Design review of an antibody Fv against bovine adrenodoxin

The target is mitochondrial adrenodoxin from Bos taurus: SSSEDKITVHFINRDGETLTTKGKIGDSLLDVVVQNNLDIDGFGACEGTLACSTCHLIFEQHIFEKLEAITDEENDMLDLAYGLTDRSRLGCQICLTKAMDNMTVRVPDAVSDARESIDMGMNSSKIE

The starting Fv, numbered sequentially along each chain, is: VH: QVQLQESGPGLVKPSQTLSLTCSFSGFSLSTLGLAVGWIRQPSGKGLEWLAYINSRDRKRYNPSLKSRLTISKDTSKNQVSLKITSVTAADTAVYFCARSLNGDTDYWGQGTLVTVSS VL: DIQMTQSTSSLSASVGDRVTITCRASQRIAKNLAWYQQKPGKAVKLLIYYASTLQSGVPSRFSGSGSGTDYTLTISSLQQEDFATYFCQQVFGYPLTFGQGTKLEIK

The two are predicted to dock like this:
């Protein structure tokens, strides 16, 4: 049946709410968000054409390590993503596998205060 | 404080190579999402993004000029350089060095005028 | 390439006025839009990023709004130092592109 082709994915939204849903093996994480009408503001604005960074997701380390190698095109788009981490990928480029069952992905903040950390050596008194 | 300063030739003859250097201080080009690069503005006209180079040495160029642009960095000197080959009068502009974080250009230099004239 | 259009190239206003400057993208950009202020002889200044987030050190009379393709910059009570040229920029995707600019002049 269709349940044998599906896995469970947990999305931690920007407000900390966990959105739990099922996706079909072979679907992208963008497909999962769209098909299940998950309430993630602004997600996937270019509809998976790799023309934007709005499907940015942060993966658990053990999942991230086994993802297909990032392309230069995806990496260039990630440059524009707020909340970039060393475990970041664009969800439209990541298709579900059986090994991803019950994985958790986090939606980064739409706005990040990364400027504070960059300027701390010169401007740390501004914050503390 | 964060500062960026452009250095360039002022006057360049057509068909020559325009070389620009940006010296920056108050930050290191080491953080994910951070880039330094170049934006230009012809007199009385709008802004045109030219190129960025990020902390991982990845380079992005405006495709309308891509074959003529070369960006590079010298991390030890906190410098980023741009070369534009085969210049014409259309390349006359004020050239700004700028810092980008996740695409947003949060610090700009004062700009340096480059005139292409015979 | 994503085209950014500021349909008004010049705008006249008086100190104290509420001023709205508009910017339209040729496609949806999911609030990945920045606003800049340019004055002669001064470095360009980032005012707003992510459509509505105020950059540190920018006066609260500046605000941004919009979604999809249509974005606005609002100055709630215009001050003498606000006479400048204002640019929008999409940061949704490369190549990064700017609007043509709107020059705000004293009436």
């Amino acid at each position: 049946s269709s349940s044998e082709d599906k896995i469970t994915v947990h999305f931690i939204n920007r407000d900390g709410e966990t959105l739990t849903t099922k996706g079909k093996i072979g679907d992208s994480l963008l497909d999962v968000v769209v098909q299940n009408n998950l309430d993630i503001d602004g997600f996937g604005a270019c509809e998976g054409t790799l023309a934007c960074s709005t499907c940015h997701l942060i993966f658990e380390q053990h999942i991230f390590e086994k993802l297909e190698a990032i392309t230069d095109e995806e990496n260039d788009m990630l440059d524009l993503a707020y909340g970039l981490t060393d475990r970041s990928r664009l969800g439209c480029q990541i298709c579900l596998t059986k090994a991803m069952d019950n994985m958790t992905v986090r939606v980064p903040d739409a706005v990040s205060d990364a400027r504070e950390s960059i300027d701390m050596g010169m401007n740390s008194s501004k914050i503390e | 404080q964060v500062q960026l300063q452009e250095s360039g030739p002022g006057l360049v003859k057509p068909s020559q190579t325009l070389s620009l250097t940006c010296s920056f201080s108050g930050f290191s080009l080491s953080t994910l999402g951070l880039a330094v690069g170049w934006i230009r503005q012809p007199s009385g006209k709008g802004l045109e993004w030219l190129a960025y180079i990020n902390s991982r040495d990845r380079k992005r160029y405006n495709p309308s000029l891509k074959s003529r642009l070369t960006i590079s960095k010298d991390t030890s000197k906190n410098q980023v350089s741009l070369k534009i080959t085969s210049v014409t009068a259309a390349d006359t502009a004020v050239y700004f060095c700028a810092r980008s974080l996740n695409g947003d250009t949060d610090y700009w230099g004062q700009g340096t005028l480059v005139t292409v004239s015979s | 390439d994503i085209q950014m259009t500021q349909s008004t190239s010049s705008l006249s206003a008086s100190v104290g006025d509420r001023v709205t400057i508009t910017c339209r993208a040729s496609q949806r950009i999911a609030k990945n839009l920045a606003w800049y202020q340019q004055k002669p002889g001064k470095a360009v200044k980032l005012l707003i990023y992510y459509a509505s987030t105020l950059q540190s050190g920018v006066p609260s009379r500046f605000s941004g709004s919009g979604s999809g393709t249509d974005y606005t910059l609002t100055i709630s009570s215009l001050q003498q130092e606000d006479f400048a040229t204002y640019f929008c920029q999409q940061v949704f995707g490369y190549p990064l592109t700017f609007g043509q600019g709107t020059k705000l002049e004293i009436k």

All structures here are computed, and every effect on binding is predicted from them rather than measured.

Replacing light-chain Val91 with Pro and Tyr94 with Asp severely compromises predicted affinity. In the starting CDR-L3, Tyr94 rests against target Leu80 and Val91 grazes it. The new design cannot be placed reliably on the target, so there are no new contacts to read. A carboxylate beside a leucine is plausibly costly, and proline may distort the loop. The starting design remains the baseline.

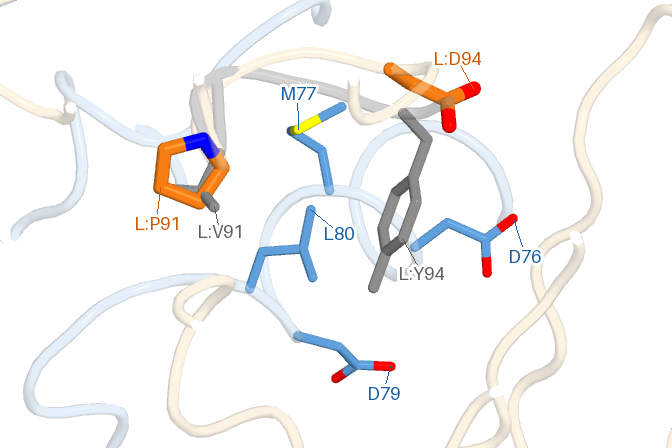
Light-chain Tyr94 to Asp and Val91 to Pro, with old side chains gray, new ones orange, and target Asp76, Met77, Asp79 and Leu80 blue. Only one of the repeated predictions is pictured each time, with dashes for its possible hydrogen bonds; the text follows the consensus of the predictions, so the two can differ.

Heavy-chain Ser55 to Tyr with light-chain Gly93 to Gln appears beneficial to predicted binding. In CDR-H2, Ser55 has no consistent partner, whereas tyrosine just reaches target Asp79 and Leu84. In CDR-L3, glutamine skims target Ala51, Met77 and Leu80, much as glycine does. A backbone hydrogen bond also appears between light-chain Tyr50 and target Tyr82. These small changes do not single out a cause. Both replacements enter the baseline.

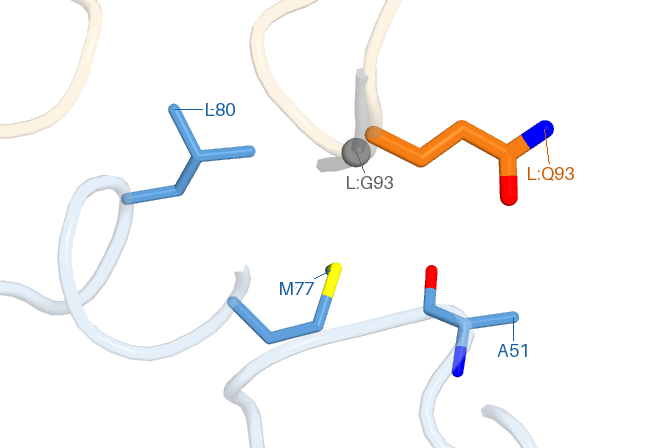
Light-chain Gly93 to Gln beside target Ala51, Met77 and Leu80.

Heavy-chain Arg56 to Asn with light-chain Phe92 to Ile seems binding-neutral in the model. Asparagine gives up the arginine's hydrogen bonds to target Asn75 and its salt bridge to target Asp79. Isoleucine stays against target Cys52 and trades target Ala45 for Thr54. Neither original side chain looks indispensable, although opposing effects could cancel. The baseline stands.

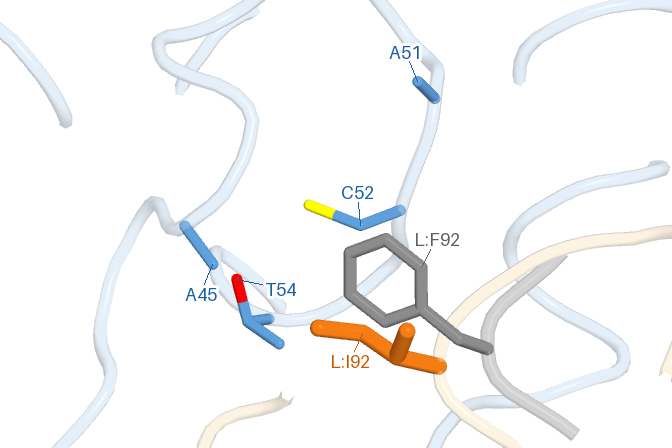
Light-chain Phe92 to Ile beside target Ala45, Ala51, Cys52 and Thr54.

The design with light-chain Gln55 to Leu and Tyr94 to Trp gives a predicted affinity gain. Tryptophan keeps the tyrosine's contact with target Leu80, and also lies against target Asp76 and hydrogen-bonds to its backbone. An indole offers both a broad nonpolar face and an NH donor, which may suit this helical patch. Leu55, in CDR-L2, only brushes target Asp113 and Arg115, while light-chain Gln93 gains a hydrogen bond to the backbone of target Ala51. Both replacements are carried forward.

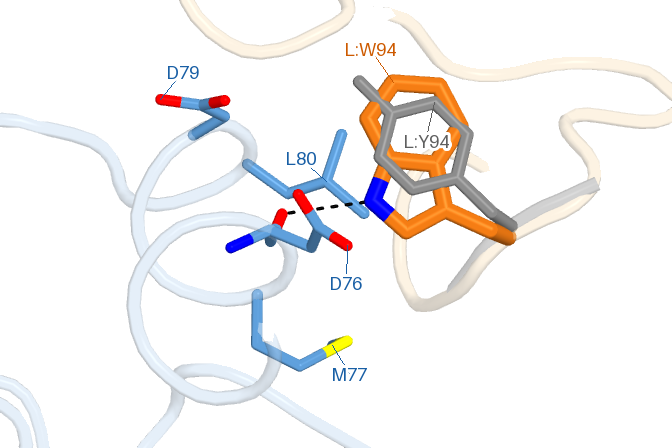
Light-chain Tyr94 to Trp beside target Asp76, Met77, Asp79 and Leu80.

With light-chain Asn32 to Arg and Gln93 to Gly, predicted binding is about unchanged from the baseline. Asn32, in CDR-L1, hardly meets the target, whereas arginine hydrogen-bonds to target Tyr82 and the backbone of target Leu80. Glycine forfeits the bond to target Ala51, so a gain may be offsetting a loss. Neither is kept.

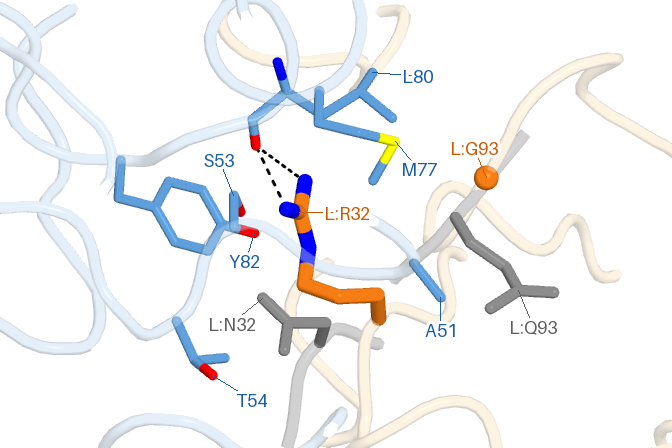
Light-chain Asn32 to Arg and Gln93 to Gly near target Ala51, Thr54, Leu80 and Tyr82.

Changing heavy-chain Asn54 to Tyr and Arg60 to His boosts predicted affinity. Both sit in CDR-H2, facing an acidic helix. Asn54 hydrogen-bonds to target Asp79, while tyrosine lies against that residue and bonds to its backbone. Histidine loses the arginine's salt bridge to target Asp76 but still touches it, and adds a hydrogen bond to Asp79. Heavy-chain Arg58 also takes over from Arg56 in pairing with target Asp79. Fit may matter more here than total positive charge. Both replacements join the baseline.

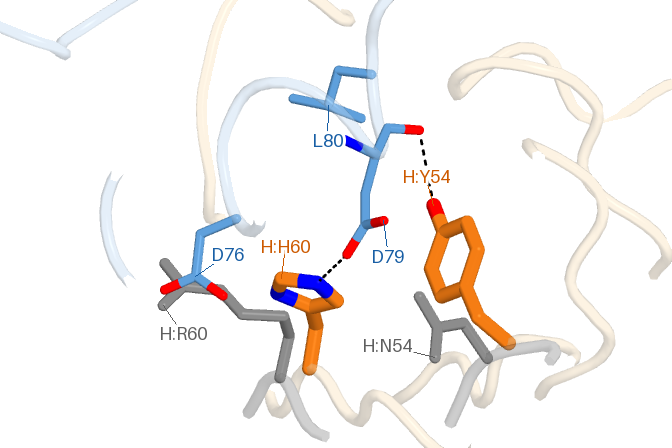
Heavy-chain Arg60 to His and Asn54 to Tyr beside target Asp76, Asp79 and Leu80.

Heavy-chain Tyr54 to His with Asp104 to Trp appears detrimental to modelled binding. Histidine still touches target Asp79 but lacks the backbone hydrogen bond. In CDR-H3, Asp104 hydrogen-bonds to target Tyr82 and sits against it, whereas tryptophan makes only glancing contact. Removing the acid may also be unfavorable near target Arg115, which now lies close to the like charge of heavy-chain Arg99. The baseline is retained.

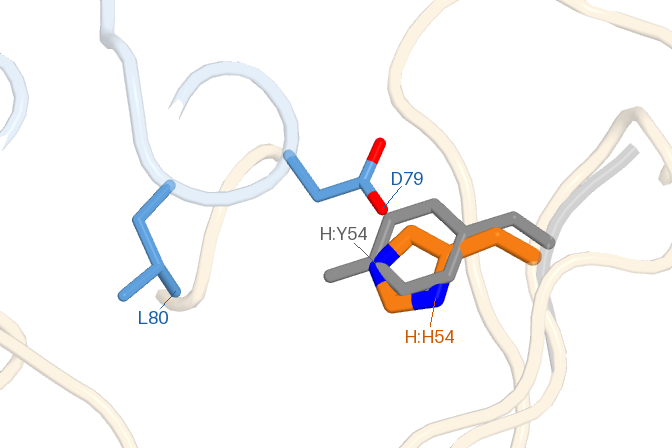
Heavy-chain Tyr54 to His beside target Asp79 and Leu80.

Light-chain Tyr50 to Trp with Trp94 to Tyr seems to hurt predicted binding badly. Trp50 keeps the contacts with target Tyr82 and Ala110 and adds Val111. Tyr94 holds on to target Leu80 but loses the backbone bond to Asp76, and light-chain Gln93 loses its bond to target Ala51. The reversal at 94 probably contributes, though the contacts do not fully explain so large a drop. Both are discarded.

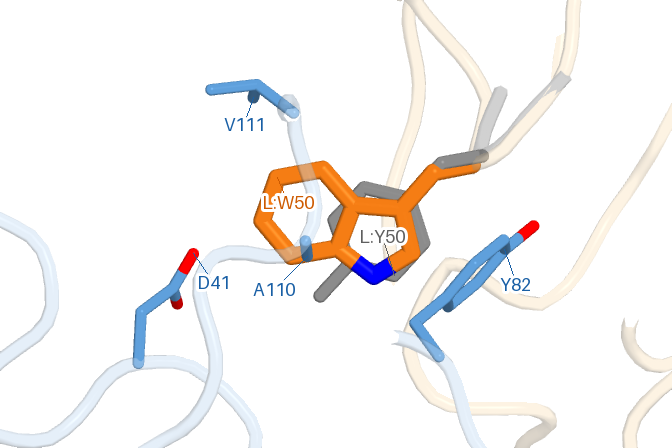
Light-chain Tyr50 to Trp beside target Asp41, Tyr82, Ala110 and Val111.

The design with light-chain Asn32 to Tyr and Thr53 to Ser yields a gain in predicted affinity. Where asparagine only approaches target Thr54 and Tyr82, the tyrosine ring settles against both. Position 53 stays at the edge of target Val111 with either side chain. Better filling of the space at 32 is the likelier explanation, although that replacement is not tested alone. Both pass into the baseline.

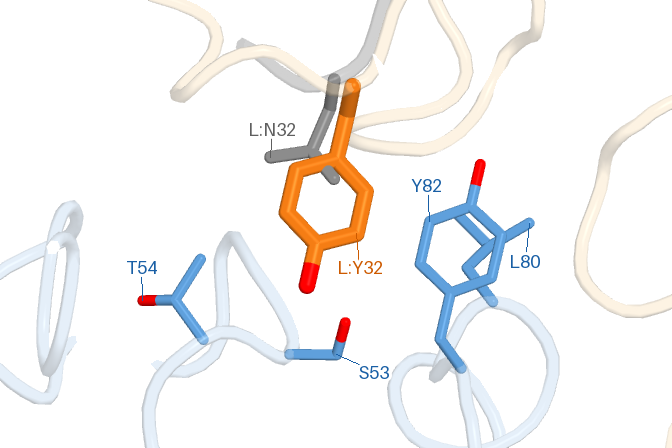
Light-chain Asn32 to Tyr beside target Ser53, Thr54, Leu80 and Tyr82.

With heavy-chain Ser28 to Ile and light-chain Leu96 to Trp, computed binding is greatly weakened. Isoleucine makes fuller contact with target Met122 than serine does, and tryptophan, like leucine, meets target Leu80. However, heavy-chain Tyr54 loses its bond to target Asp79, and heavy-chain Arg58 its packing against target Asp76. The bulky indole may be displacing its neighbors in the middle of the interface. The baseline stays.

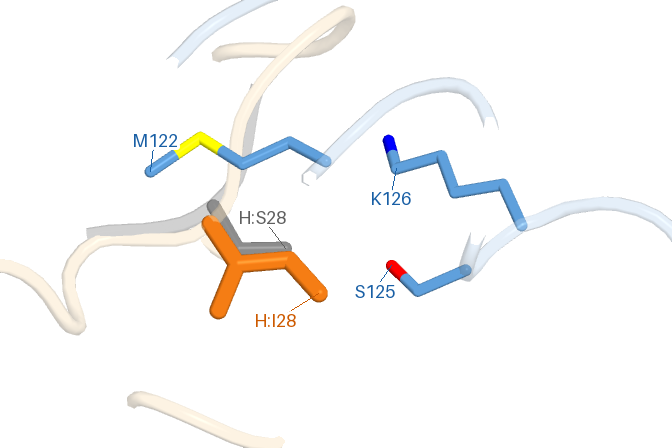
Heavy-chain Ser28 to Ile beside target Met122, Ser125 and Lys126.

Changing heavy-chain Phe27 to Tyr and Asn102 to Met compromises expected affinity. Position 27 loses its faint contact with target Met122. Methionine still covers target Ala81 and Tyr82, but its side chain cannot reproduce the asparagine's hydrogen bond to the Ala81 backbone. Heavy-chain Asp104 also lets go of target Tyr82, suggesting that these polar CDR-H3 contacts support one another. Neither replacement is adopted.

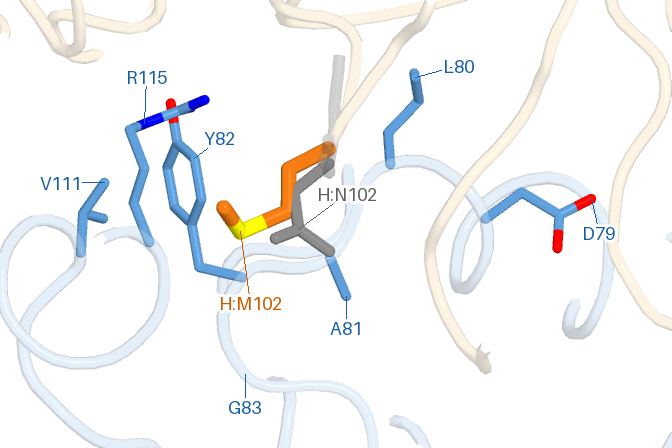
Heavy-chain Asn102 to Met near target Leu80, Ala81, Tyr82 and Arg115.

Heavy-chain His60 to Lys with light-chain Val91 to Leu appears harmful to predicted binding. Lysine forms a salt bridge with target Asp76, but the hydrogen bonds from heavy-chain positions 60 and 54 to target Asp79 both disappear. Leucine, like valine, is only marginally in contact with target Leu80 and Tyr82. The cost could come from a poorer CDR-H2 fit or from extra bulk within CDR-L3. The baseline holds.

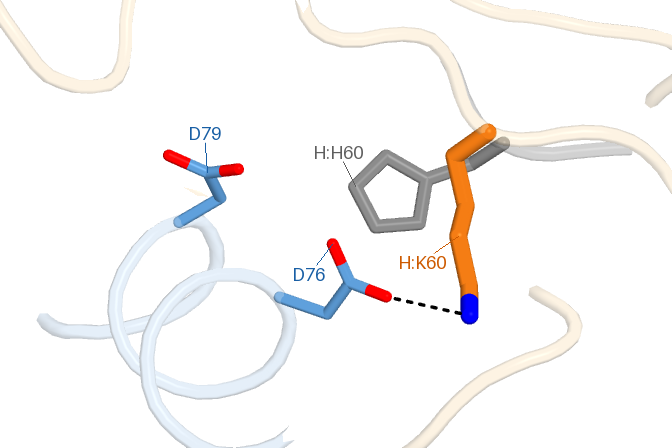
Heavy-chain His60 to Lys beside target Asp76 and Asp79.

Heavy-chain Lys59 to Ile with light-chain Leu55 to Gln seems neutral for computed binding. Position 59 has no stable contact with the target in either form. Glutamine loosens the leucine's contact with target Arg115 at no evident cost, which points to light-chain Trp94 as the likelier source of the gain it shares with Leu55. The baseline is unchanged.

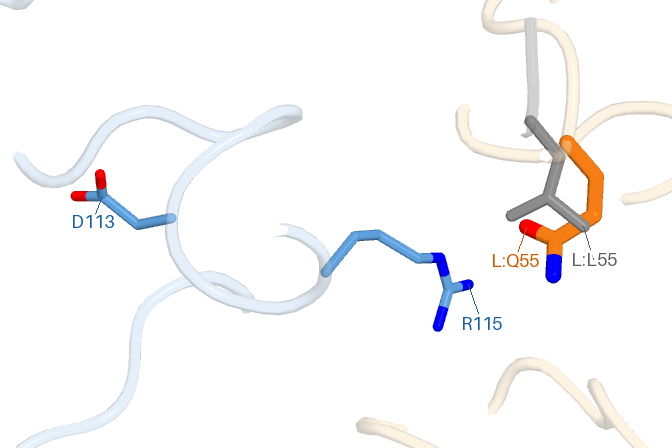
Light-chain Leu55 to Gln beside target Asp113 and Arg115.

The design with heavy-chain Leu101 to Ile and light-chain Trp94 to Arg shows a large predicted affinity loss. The direct contacts do not explain it: isoleucine still meets target Arg115 and Ile118, and arginine retains both target Leu80 and the Asp76 backbone bond. Elsewhere, heavy-chain Tyr54 and Asn102 lose their bonds to the target backbone. Altered branching at 101, or a flexible charged chain replacing the ring at 94, may unsettle the wider fit. Both are dropped.

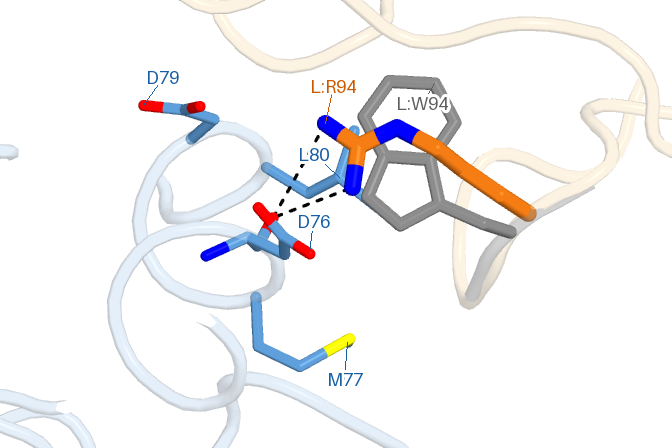
Light-chain Trp94 to Arg beside target Asp76, Met77, Asp79 and Leu80.

With heavy-chain His60 to Asn and light-chain Leu55 to Gln, predicted binding is roughly level with the baseline. Asparagine scarcely reaches target Asp76 and lacks the histidine's bond to Asp79, while glutamine again eases away from target Arg115. Heavy-chain Tyr54 loses its backbone bond too, so that loss alone is unlikely to explain the drops in other designs. Neither replacement is carried forward.

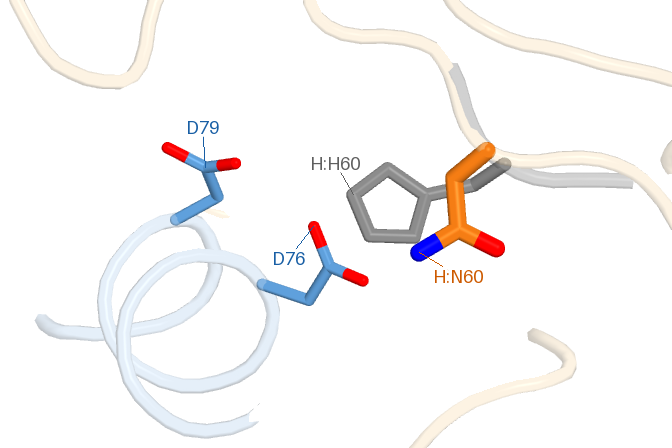
Heavy-chain His60 to Asn beside target Asp76 and Asp79.

Returning heavy-chain His60 to Arg and light-chain Gln93 to Gly lowers predicted affinity. Arginine restores the salt bridge to target Asp76 but, as with lysine, heavy-chain positions 60 and 54 stop hydrogen-bonding to target Asp79. Glycine removes the bond to the target Ala51 backbone. Either replacement could be responsible, and the baseline stands.

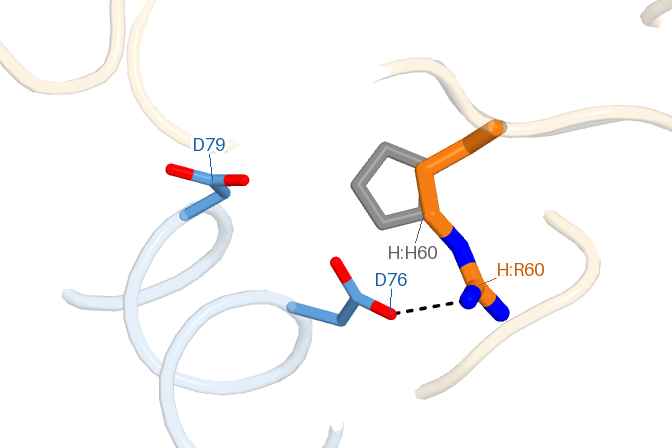
Heavy-chain His60 to Arg beside target Asp76 and Asp79.

Heavy-chain Tyr54 to Leu with His60 to Arg appears inconsequential for modelled binding. Both hydrogen bonds to target Asp79 go, but leucine lies against target Asp76 and Asp79, and arginine pairs with Asp76. Arginine is thus tolerated in this setting, hinting that a long basic residue at 60 fits better beside leucine than beside tyrosine. The baseline is kept.

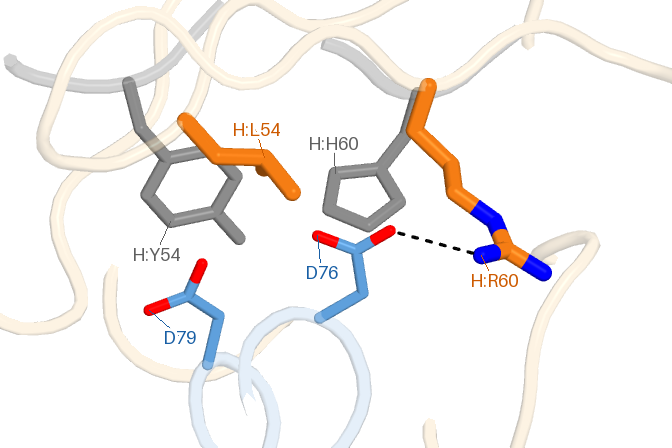
Heavy-chain Tyr54 to Leu and His60 to Arg beside target Asp76 and Asp79.

Heavy-chain Tyr54 to Asn with light-chain Trp94 to Tyr seems to hurt predicted binding. Asparagine hydrogen-bonds to target Asp79 without the ring's packing, and Tyr94 keeps target Leu80 without the Asp76 backbone bond. The Fv also shifts on the target, and heavy-chain Arg58 loses its salt bridge to target Asp79. The larger side chains may help hold the binder in position along this helix. Neither reversal is kept.

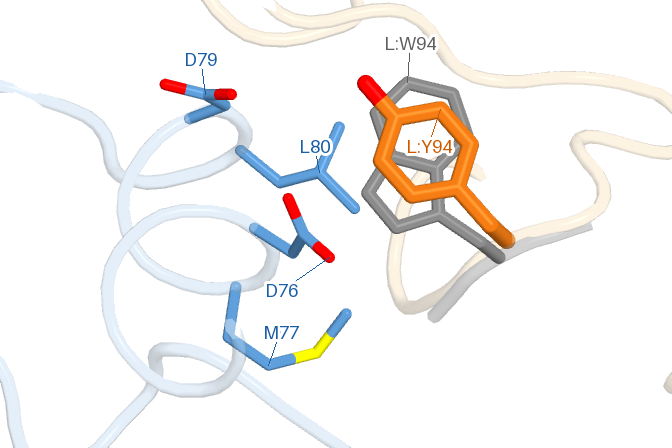
Light-chain Trp94 to Tyr beside target Asp76, Met77, Asp79 and Leu80.

The design with heavy-chain Arg58 to Tyr and Asp104 to Glu gives a large loss in predicted affinity. Tyrosine touches and hydrogen-bonds to target Asn75, but cannot replace the arginine's salt bridges to target Asp76 and Asp79. Glutamate preserves the contacts with target Tyr82 and adds a salt bridge to target Arg115. The lost charge at 58 is the more obvious suspect, though the longer acid may disturb CDR-H3, where Asn102 loses its bond to target Ala81. The baseline remains.

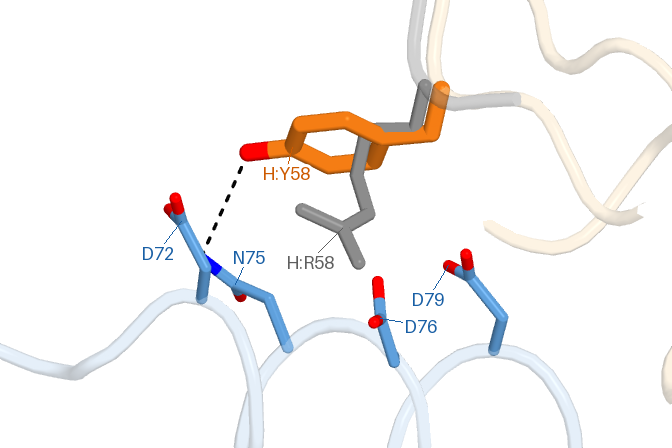
Heavy-chain Arg58 to Tyr beside target Asp72, Asn75, Asp76 and Asp79.

The best design overall carries heavy-chain Tyr54, Tyr55 and His60 with light-chain Tyr32, Ser53, Leu55, Gln93 and Trp94, and is predicted to bind far better than the start. Its sequence is: VH: QVQLQESGPGLVKPSQTLSLTCSFSGFSLSTLGLAVGWIRQPSGKGLEWLAYIYYRDRKHYNPSLKSRLTISKDTSKNQVSLKITSVTAADTAVYFCARSLNGDTDYWGQGTLVTVSS VL: DIQMTQSTSSLSASVGDRVTITCRASQRIAKYLAWYQQKPGKAVKLLIYYASSLLSGVPSRFSGSGSGTDYTLTISSLQQEDFATYFCQQVFQWPLTFGQGTKLEIK

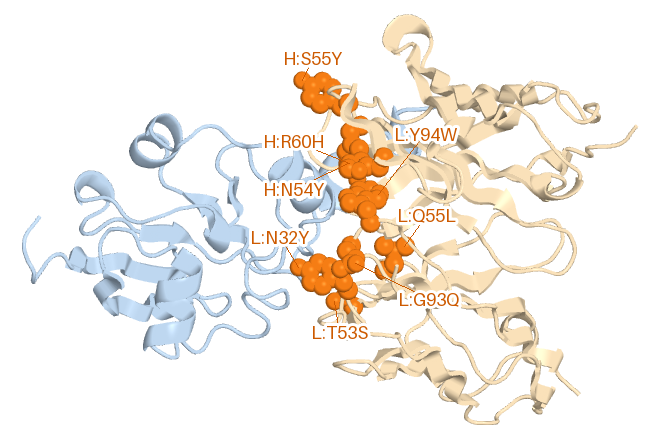
The whole final complex, with the target pale blue, the binder pale orange and the side chains that differ from the start as orange spheres.

The predictions favor a binder that fits closely around the target stretch from Asp76 to Tyr82. Because replacements come in pairs, each single-position preference is an inference. The target's Asp76 and Asp79 are best served by arginine at heavy-chain 58 and a side chain that packs well, tyrosine or leucine, at heavy-chain 54. Beside that tyrosine, histidine or asparagine suits heavy-chain 60. Around target Leu80, the preference is for tryptophan at light-chain 94, supplying both nonpolar surface and a backbone hydrogen bond, with the smaller light-chain Leu96 and Val91 left in place.

For target Tyr82, the models favor tyrosines at light-chain 32 and 50, together with the short polar heavy-chain Asn102 and Asp104. On the target helix bearing Arg115, Ile118 and Asp119, heavy-chain Leu101 provides packing, while heavy-chain Asp106 and Arg99 provide complementary charges that no design replaces. Heavy-chain 56 and 59 and light-chain 55 and 92 look more tolerant.

The predictions disfavor designs with a charge at light-chain 94, tryptophan at light-chain 50 or 96 or heavy-chain 104, a long basic residue at heavy-chain 60 beside Tyr54, or the loss of heavy-chain Arg58 or Asn102. New contacts with the target's tail, from Met122 onward, repeatedly appear in designs predicted to bind less well, and do not seem to compensate for a disturbed central interface.